Reshaping a minibinder against a Bug family substrate binding protein

The target was a Bug family tripartite tricarboxylate transporter substrate binding protein from Pseudomonadota, possibly just one domain of it.

Target sequence: MTQTPNTLRRALTMAALAVLGLGTTLASHAQAWPTKPIRIVVGFAPGGTTDVLARLMAQNLTDTLGQTVVIDNKPGASGNIAAAEVARAAPDGYTFLIAPTSVETA

Its site was largely hydrophobic, combining a helical stretch that included L53, L56, M57, N60, L61, T64 and L65, strands bearing I40 and F96, and loops carrying W33, D92, A99 and T101. The binder had 78 residues and met the site with two helices and the loop between them.

Starting binder: SYEAIKREGIKEFAKEQVAMLKNAIRKANKGEGPGKEKFTKDEAEKLIKAYRKAAQKSFSQLFDMQMAKAEKAAKNHQ

The predicted pose of the binder on its target:
């Protein structure tokens, strides 16, 4: 005889709290990151090996995260223009840089 | 060997992408500007995991594409 009324009461209490909380607040903060498209800034021109890798990254991230990932090519100044773009972007978790070190030397 | 070179390249590329991402998350969480969103622990873990997986798969795909291209070029010079 191991069942106790407290277990049933706690289950009912948790269900009641969930119903009350979900009925009024669900629409306001239910979404986790990401909730909109992500931008990946690439410091190299379109068409190179680095750009191919960035596009593959975008495809594979989209598959995993469920949001579209777009590539923004910002070539110039050995990648400094891309780095500055990302540094100035809103720090909201939707703009990132690809580090093309290994691929760059191939 | 081919597989050893590929495995090492995958590891290095994924490591670099994750390191850069962790720095970006760190800067975002130190966020100085008004109205800026910070990453929760769960969001950061989700993002890091997704980046690592995507980097590994993407480098593997690129590596295979480059090897196939080199093999075709070698055949054309026979």
């Amino acid at each position: 005889m191991t069942q106790t009324p407290n277990t049933l009461r706690r289950a009912l209490t948790m269900a009641a709290l969930a119903v009350l909380g979900l009925g009024t607040t669900l629409a306001s903060h239910a979404q986790a990151w990401p909730t909109k498209p992500i931008r990946i800034v690439v410091g190299f021109a379109p068409g190179g090996t680095t750009d191919v890798l960035a596009r593959l990254m975008a495809q594979n991230l989209t598959d995993t995260l469920g949001q579209t990932v777009v590539i923004d090519n910002k070539p110039g100044a050995s990648g400094n223009i891309a780095a500055a773009e990302v540094a100035r972007a809103a720090p909201d978790g939707y703009t990132f840089l690809i580090a093309p070190t290994s691929v760059e030397t191939a | 060997s081919y597989e050893a070179i590929k495995r090492e390249g995958i590891k290095e590329f994924a490591k670099e992408q994750v390191a850069m991402l962790k720095n970006a998350i760190r800067k975002a969480n130190k966020g100085e500007g008004p109205g800026k969103e910070k990453f929760t622990k769960d969001e950061a873990e989700k993002l890091i995991k997704a980046y690592r997986k995507a980097a590994q798969k993407s480098f593997s795909q690129l590596f295979d594409m480059q090897m196939a291209k080199a093999e075709k070029a070698a055949k054309n010079h026979q």

Every structure here was computed, as was every verdict on whether a change helped binding, hurt it or left it alone; nothing was measured.

Trial 1 introduced K46I+L47Q into the binder's second helix and was far inferior to the start by the score. K46 had hydrogen-bonded to the backbone of target W33, while L47 lay against target W33 and F96. The variant could not be placed reliably. Losing the bond or putting a polar amide against aromatic rings could each have been responsible.

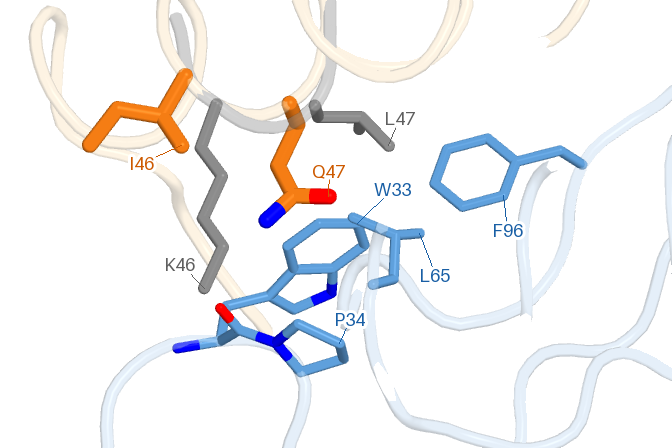
K46I+L47Q laid onto the earlier pose near target W33, L65 and F96, with old side chains gray, new ones orange and target residues blue. Dashes in these pictures mark polar contacts in a single prediction; a bond that most other predictions lack is treated as absent in the text.

Trial 2, Y51W, was superior by the score and became the current lead. Tyrosine at this second-helix position had touched target M57 and L61. Tryptophan kept both and reached I40 and F96 on the target's strands, suggesting that the larger ring filled a hydrophobic space more completely. Binder E43 also gained a hydrogen bond to the backbone of target W33.

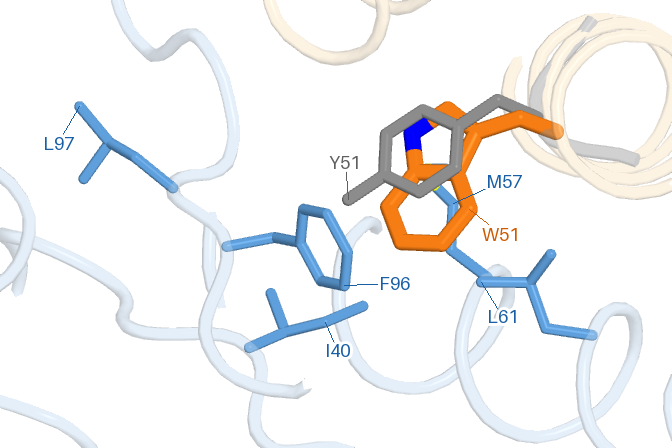
Y51W among target I40, M57, L61 and F96.

In trial 3, K46Y scored about level with the current lead and was not kept. The lysine now only grazed target W33, whereas tyrosine rested on target L65 and hydrogen-bonded to the backbone of T64. Binder E43 lost its backbone bond, perhaps offsetting those gains.

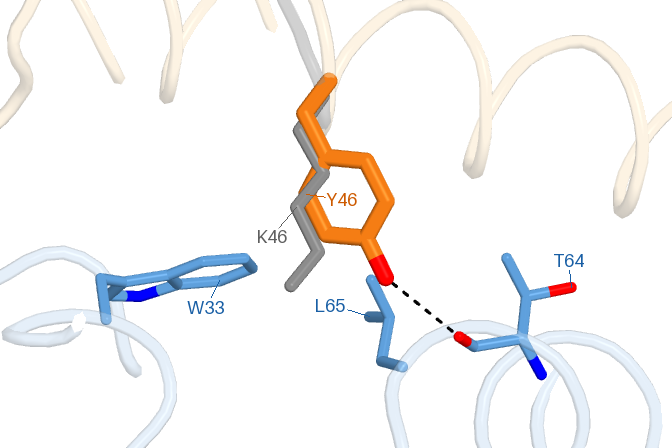
K46Y beside target W33, T64 and L65.

Trial 4 made E43Q, also in the second helix, and the score hardly moved. The glutamate's hydrogen bond to target W33 gave way to packing against the same residue, while binder A28 and L47 picked up target P91 and F96, respectively. The charge seemed dispensable, and the current lead stood.

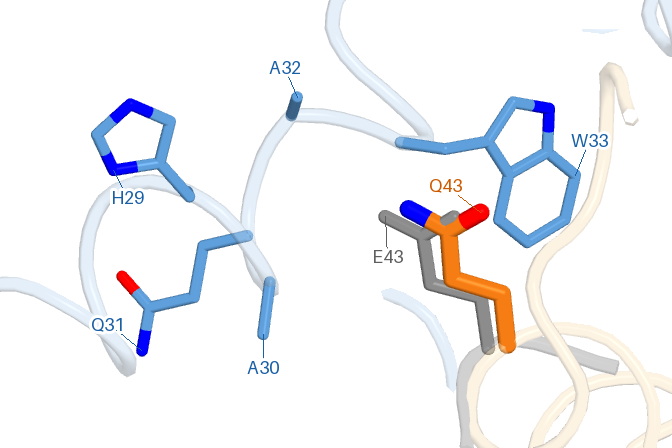
E43Q near target A32 and W33.

K38R+K46Y, in trial 5, proved superior by the score, and both substitutions were carried forward. In the binder's loop, K38 had leaned on target D92; arginine added a hydrogen bond to its backbone and contact with G93. Y46 again engaged target T64 and L65, this time with W33 too. Binder L47 regained target F96, and E43 lost its bond. Since K46Y alone had been neutral, the gain probably needed the arginine, by itself or together with the tyrosine.

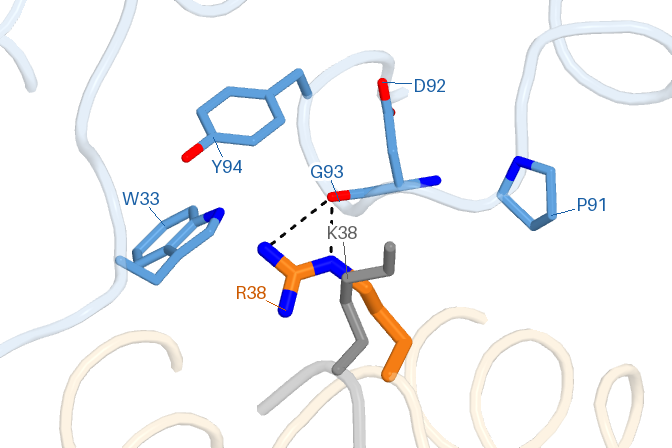
K38R beside target W33, D92 and G93.

Trial 6 tried A54T, which was inferior by the score. Alanine in the second helix had sat against target N60 and L61. Threonine added target M57, but binder L47 lost target F96 and binder S58 lost its bond to the backbone of target L56. A branched side chain may have nudged the closely packed helices apart.

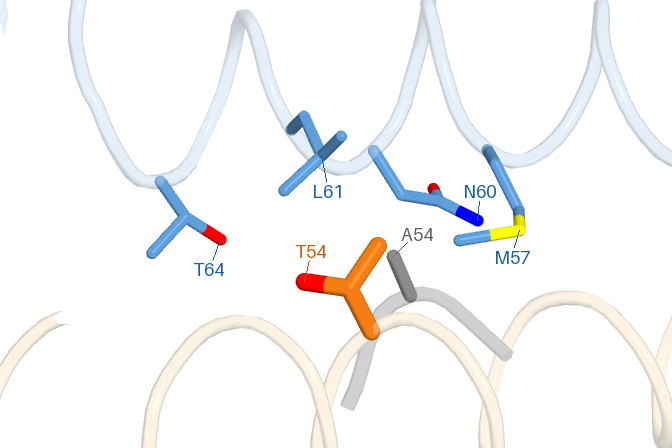
A54T against target M57, N60 and L61.

With E71D, trial 7 left the score essentially unchanged. Neither acid, late in the second helix, made lasting contact with the target, so shortening the side chain had little to disturb.

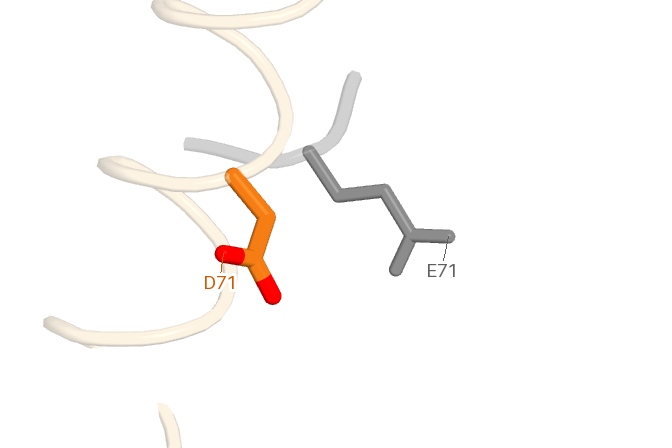
E71D, with no target residue close enough to draw.

Trial 8 paired A50F+W51F and came out far inferior by the score. Binder A50 had fitted against target T64 and L65, and W51 had spanned target I40, M57, L61 and F96. No dependable binding pose emerged. Crowding at position 50 and a smaller ring at 51 were both plausible causes, and neither was tested alone.

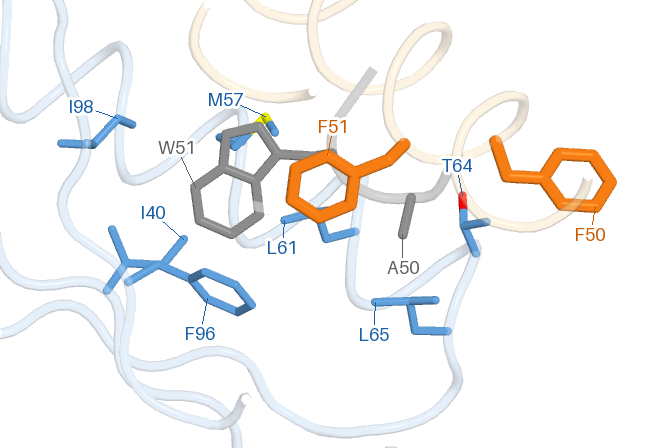
A50F+W51F near target I40, M57, L61, T64, L65 and F96.

In trial 9, L21A was superior by the score and took over as the current lead. This first-helix leucine had pressed on target F96, which alanine scarcely reached. Binder A28 gained target D92, while R38 lost its hold there and E16 lost a hydrogen bond to target S102. The contacts did not explain the gain, though less bulk may have let the helix settle differently.

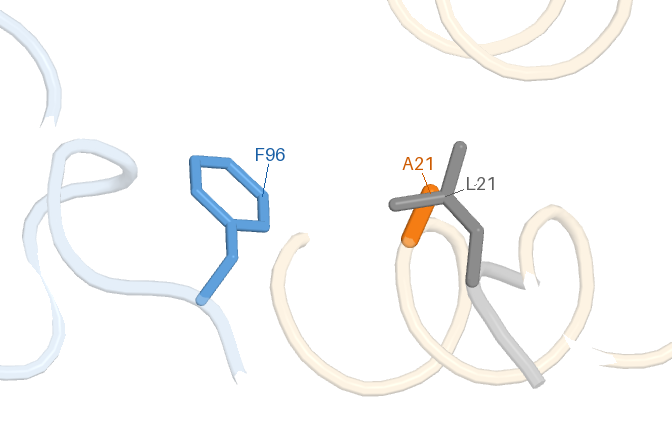
L21A beside target F96.

Trial 10 reversed a loop charge with R38D and scored much like the current lead. The arginine had by now shifted onto target W33, and aspartate made no steady contact. Binder A28 lost target D92, but K27 bonded to the backbone of target A89, and K36 and E37 met target P91. The loop apparently had other ways to sit.

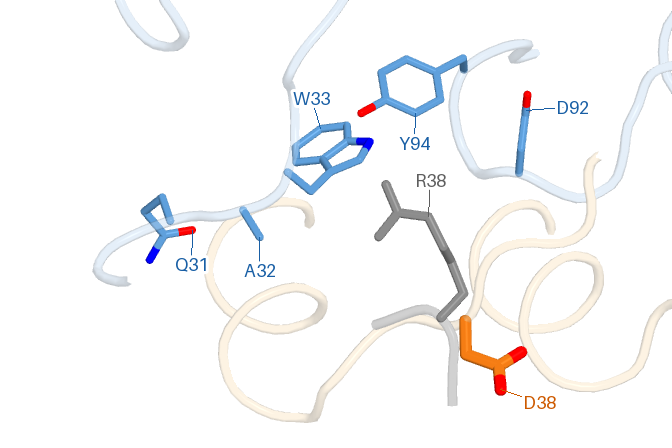
R38D near target W33, D92 and Y94.

By the score, trial 11's W51V was inferior. Tryptophan in the current lead touched target W33, L61 and F96, whereas valine only brushed L61. New contacts from binder E43 to target W33 and binder L62 to target V52 did not compensate, consistent with a space that needed a large side chain.

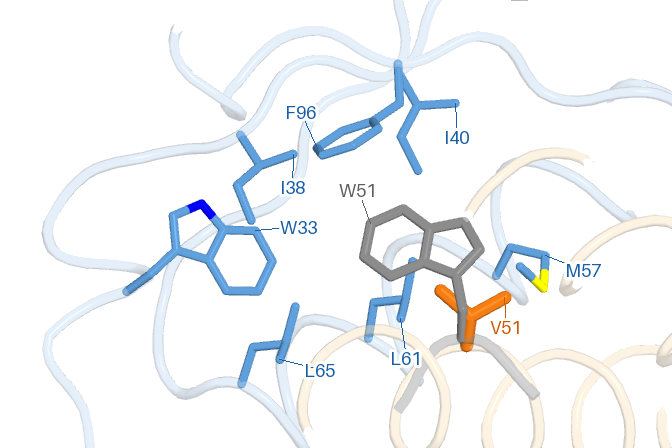
W51V among target W33, L61 and F96.

Q17E in the first helix made trial 12 a near tie. Glutamate retained glutamine's hydrogen bond to the backbone of target A99 and added contact with target M57. Both side chains can accept a hydrogen bond, which may be why they were interchangeable. Glutamine stayed.

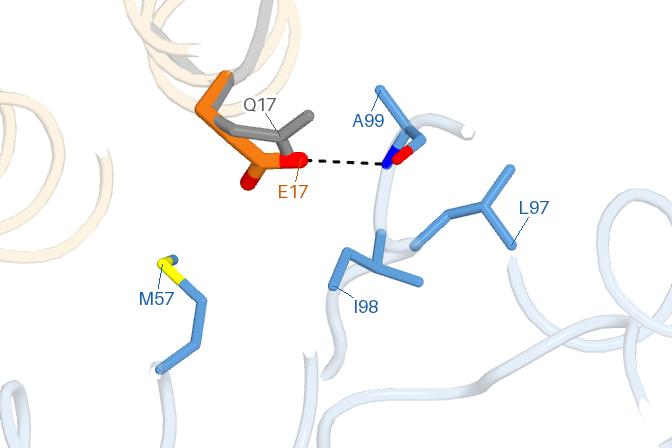
Q17E near target M57 and A99.

Trial 13, S58F, was far inferior by the score. This second-helix serine had nestled against target L56 and M57, hydrogen-bonding to their backbones and to N60. With phenylalanine, the prediction found no convincing placement. The ring removed the hydroxyl and was probably too large for so close an approach.

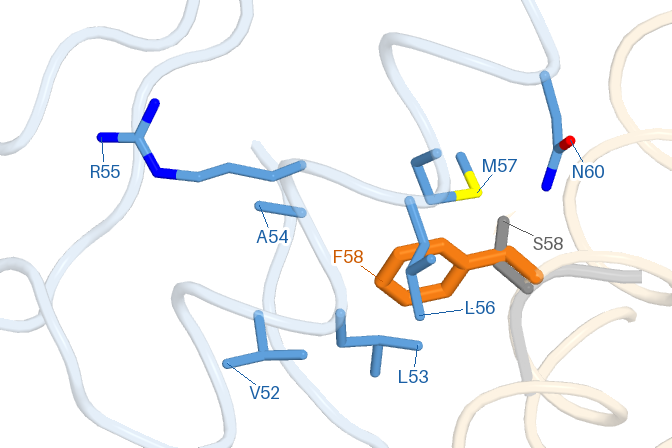
S58F laid onto the earlier pose near target L56, M57 and N60.

Trial 14 combined R38Q+S58A and scored about the same as the current lead, which remained in place. Glutamine gave up the arginine's contact with target W33. Alanine lost the serine's hydrogen bonds but still packed against target L56 and M57. Meanwhile, the backbone of binder A54 bonded to target N60, binder K27 bonded to target A89, and binder W51 reached target I40. Allowing for such compensation, small size seemed to matter more than the hydroxyl at position 58.

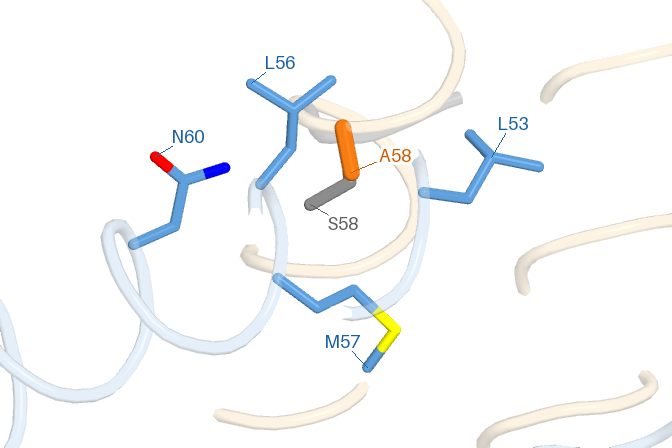
S58A against target L56, M57 and N60.

In trial 15, R38K+K41E made no appreciable difference to the score. Lysine at 38 dropped the contact with target W33, and position 41, in the second helix, had no steady partner before or after. Whatever arginine had contributed earlier, it no longer appeared necessary.

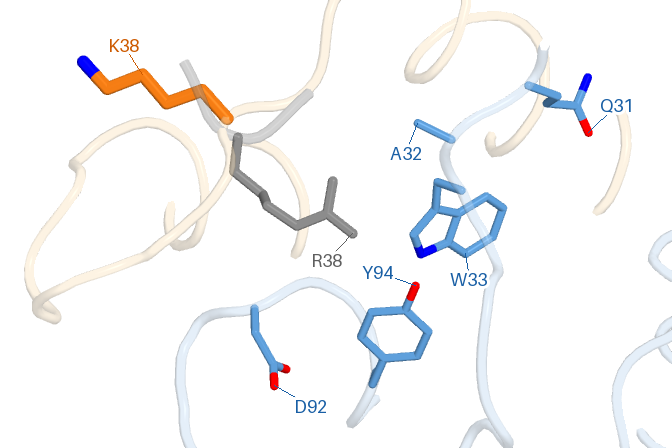
R38K near target W33, D92 and Y94.

Trial 16, E16Q, was likewise comparable by the score. The first-helix glutamate had hydrogen-bonded to target T101, while glutamine only skimmed target A99 and P100, suggesting that the bond contributed little.

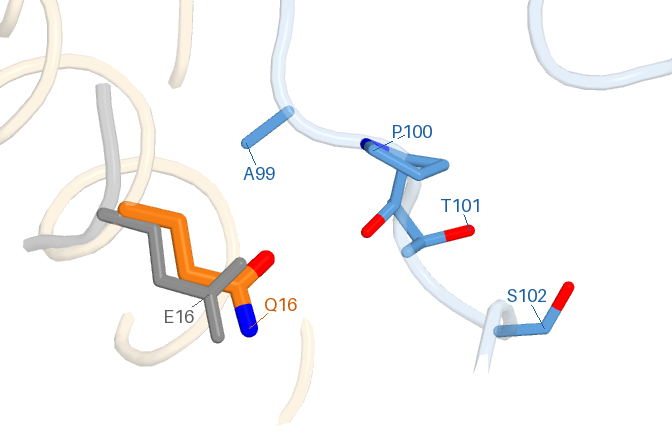
E16Q near target A99, P100 and T101.

The best design overall was the one from trial 9, carrying L21A+K38R+K46Y+Y51W. It was far superior to the start by the score, and its interface was predicted with confidence.

Final binder: SYEAIKREGIKEFAKEQVAMAKNAIRKANKGEGPGKERFTKDEAEYLIKAWRKAAQKSFSQLFDMQMAKAEKAAKNHQ

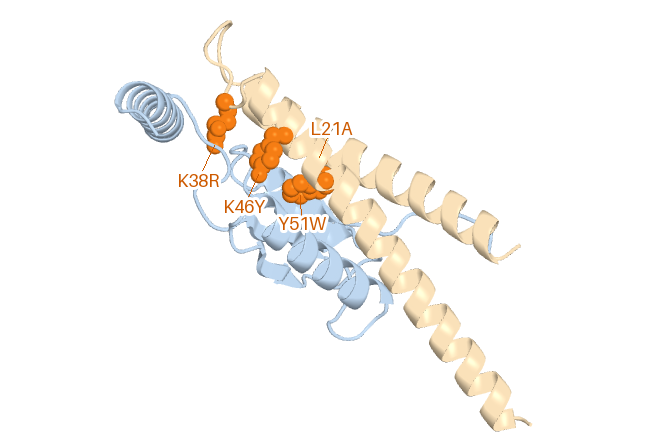
The final complex, with the target pale blue, the binder pale orange and side chains that differ from the start as orange spheres.

The predictions favored a binder whose second helix covered the target's hydrophobic surface with a large aromatic at 51, where tryptophan outscored tyrosine and valine. Beside it, L47 lay on target W33 and F96, and Y46 bridged target W33, T64 and L65, although the tyrosine brought no gain alone. Binder F13, F39 and L62 extended the hydrophobic contact but were never varied.

Small side chains were favored where the chains came close: alanine at 21 and 54, serine or alanine at 58, and probably alanine at 50. Position 17 held the backbone of target A99 with either glutamine or glutamate, while 16, 38, 41, 43 and 71 tolerated the polar replacements tried. The predictions argued against adding bulk at 54 or 58, shrinking 51 to a small aliphatic residue and, less certainly, making 47 polar.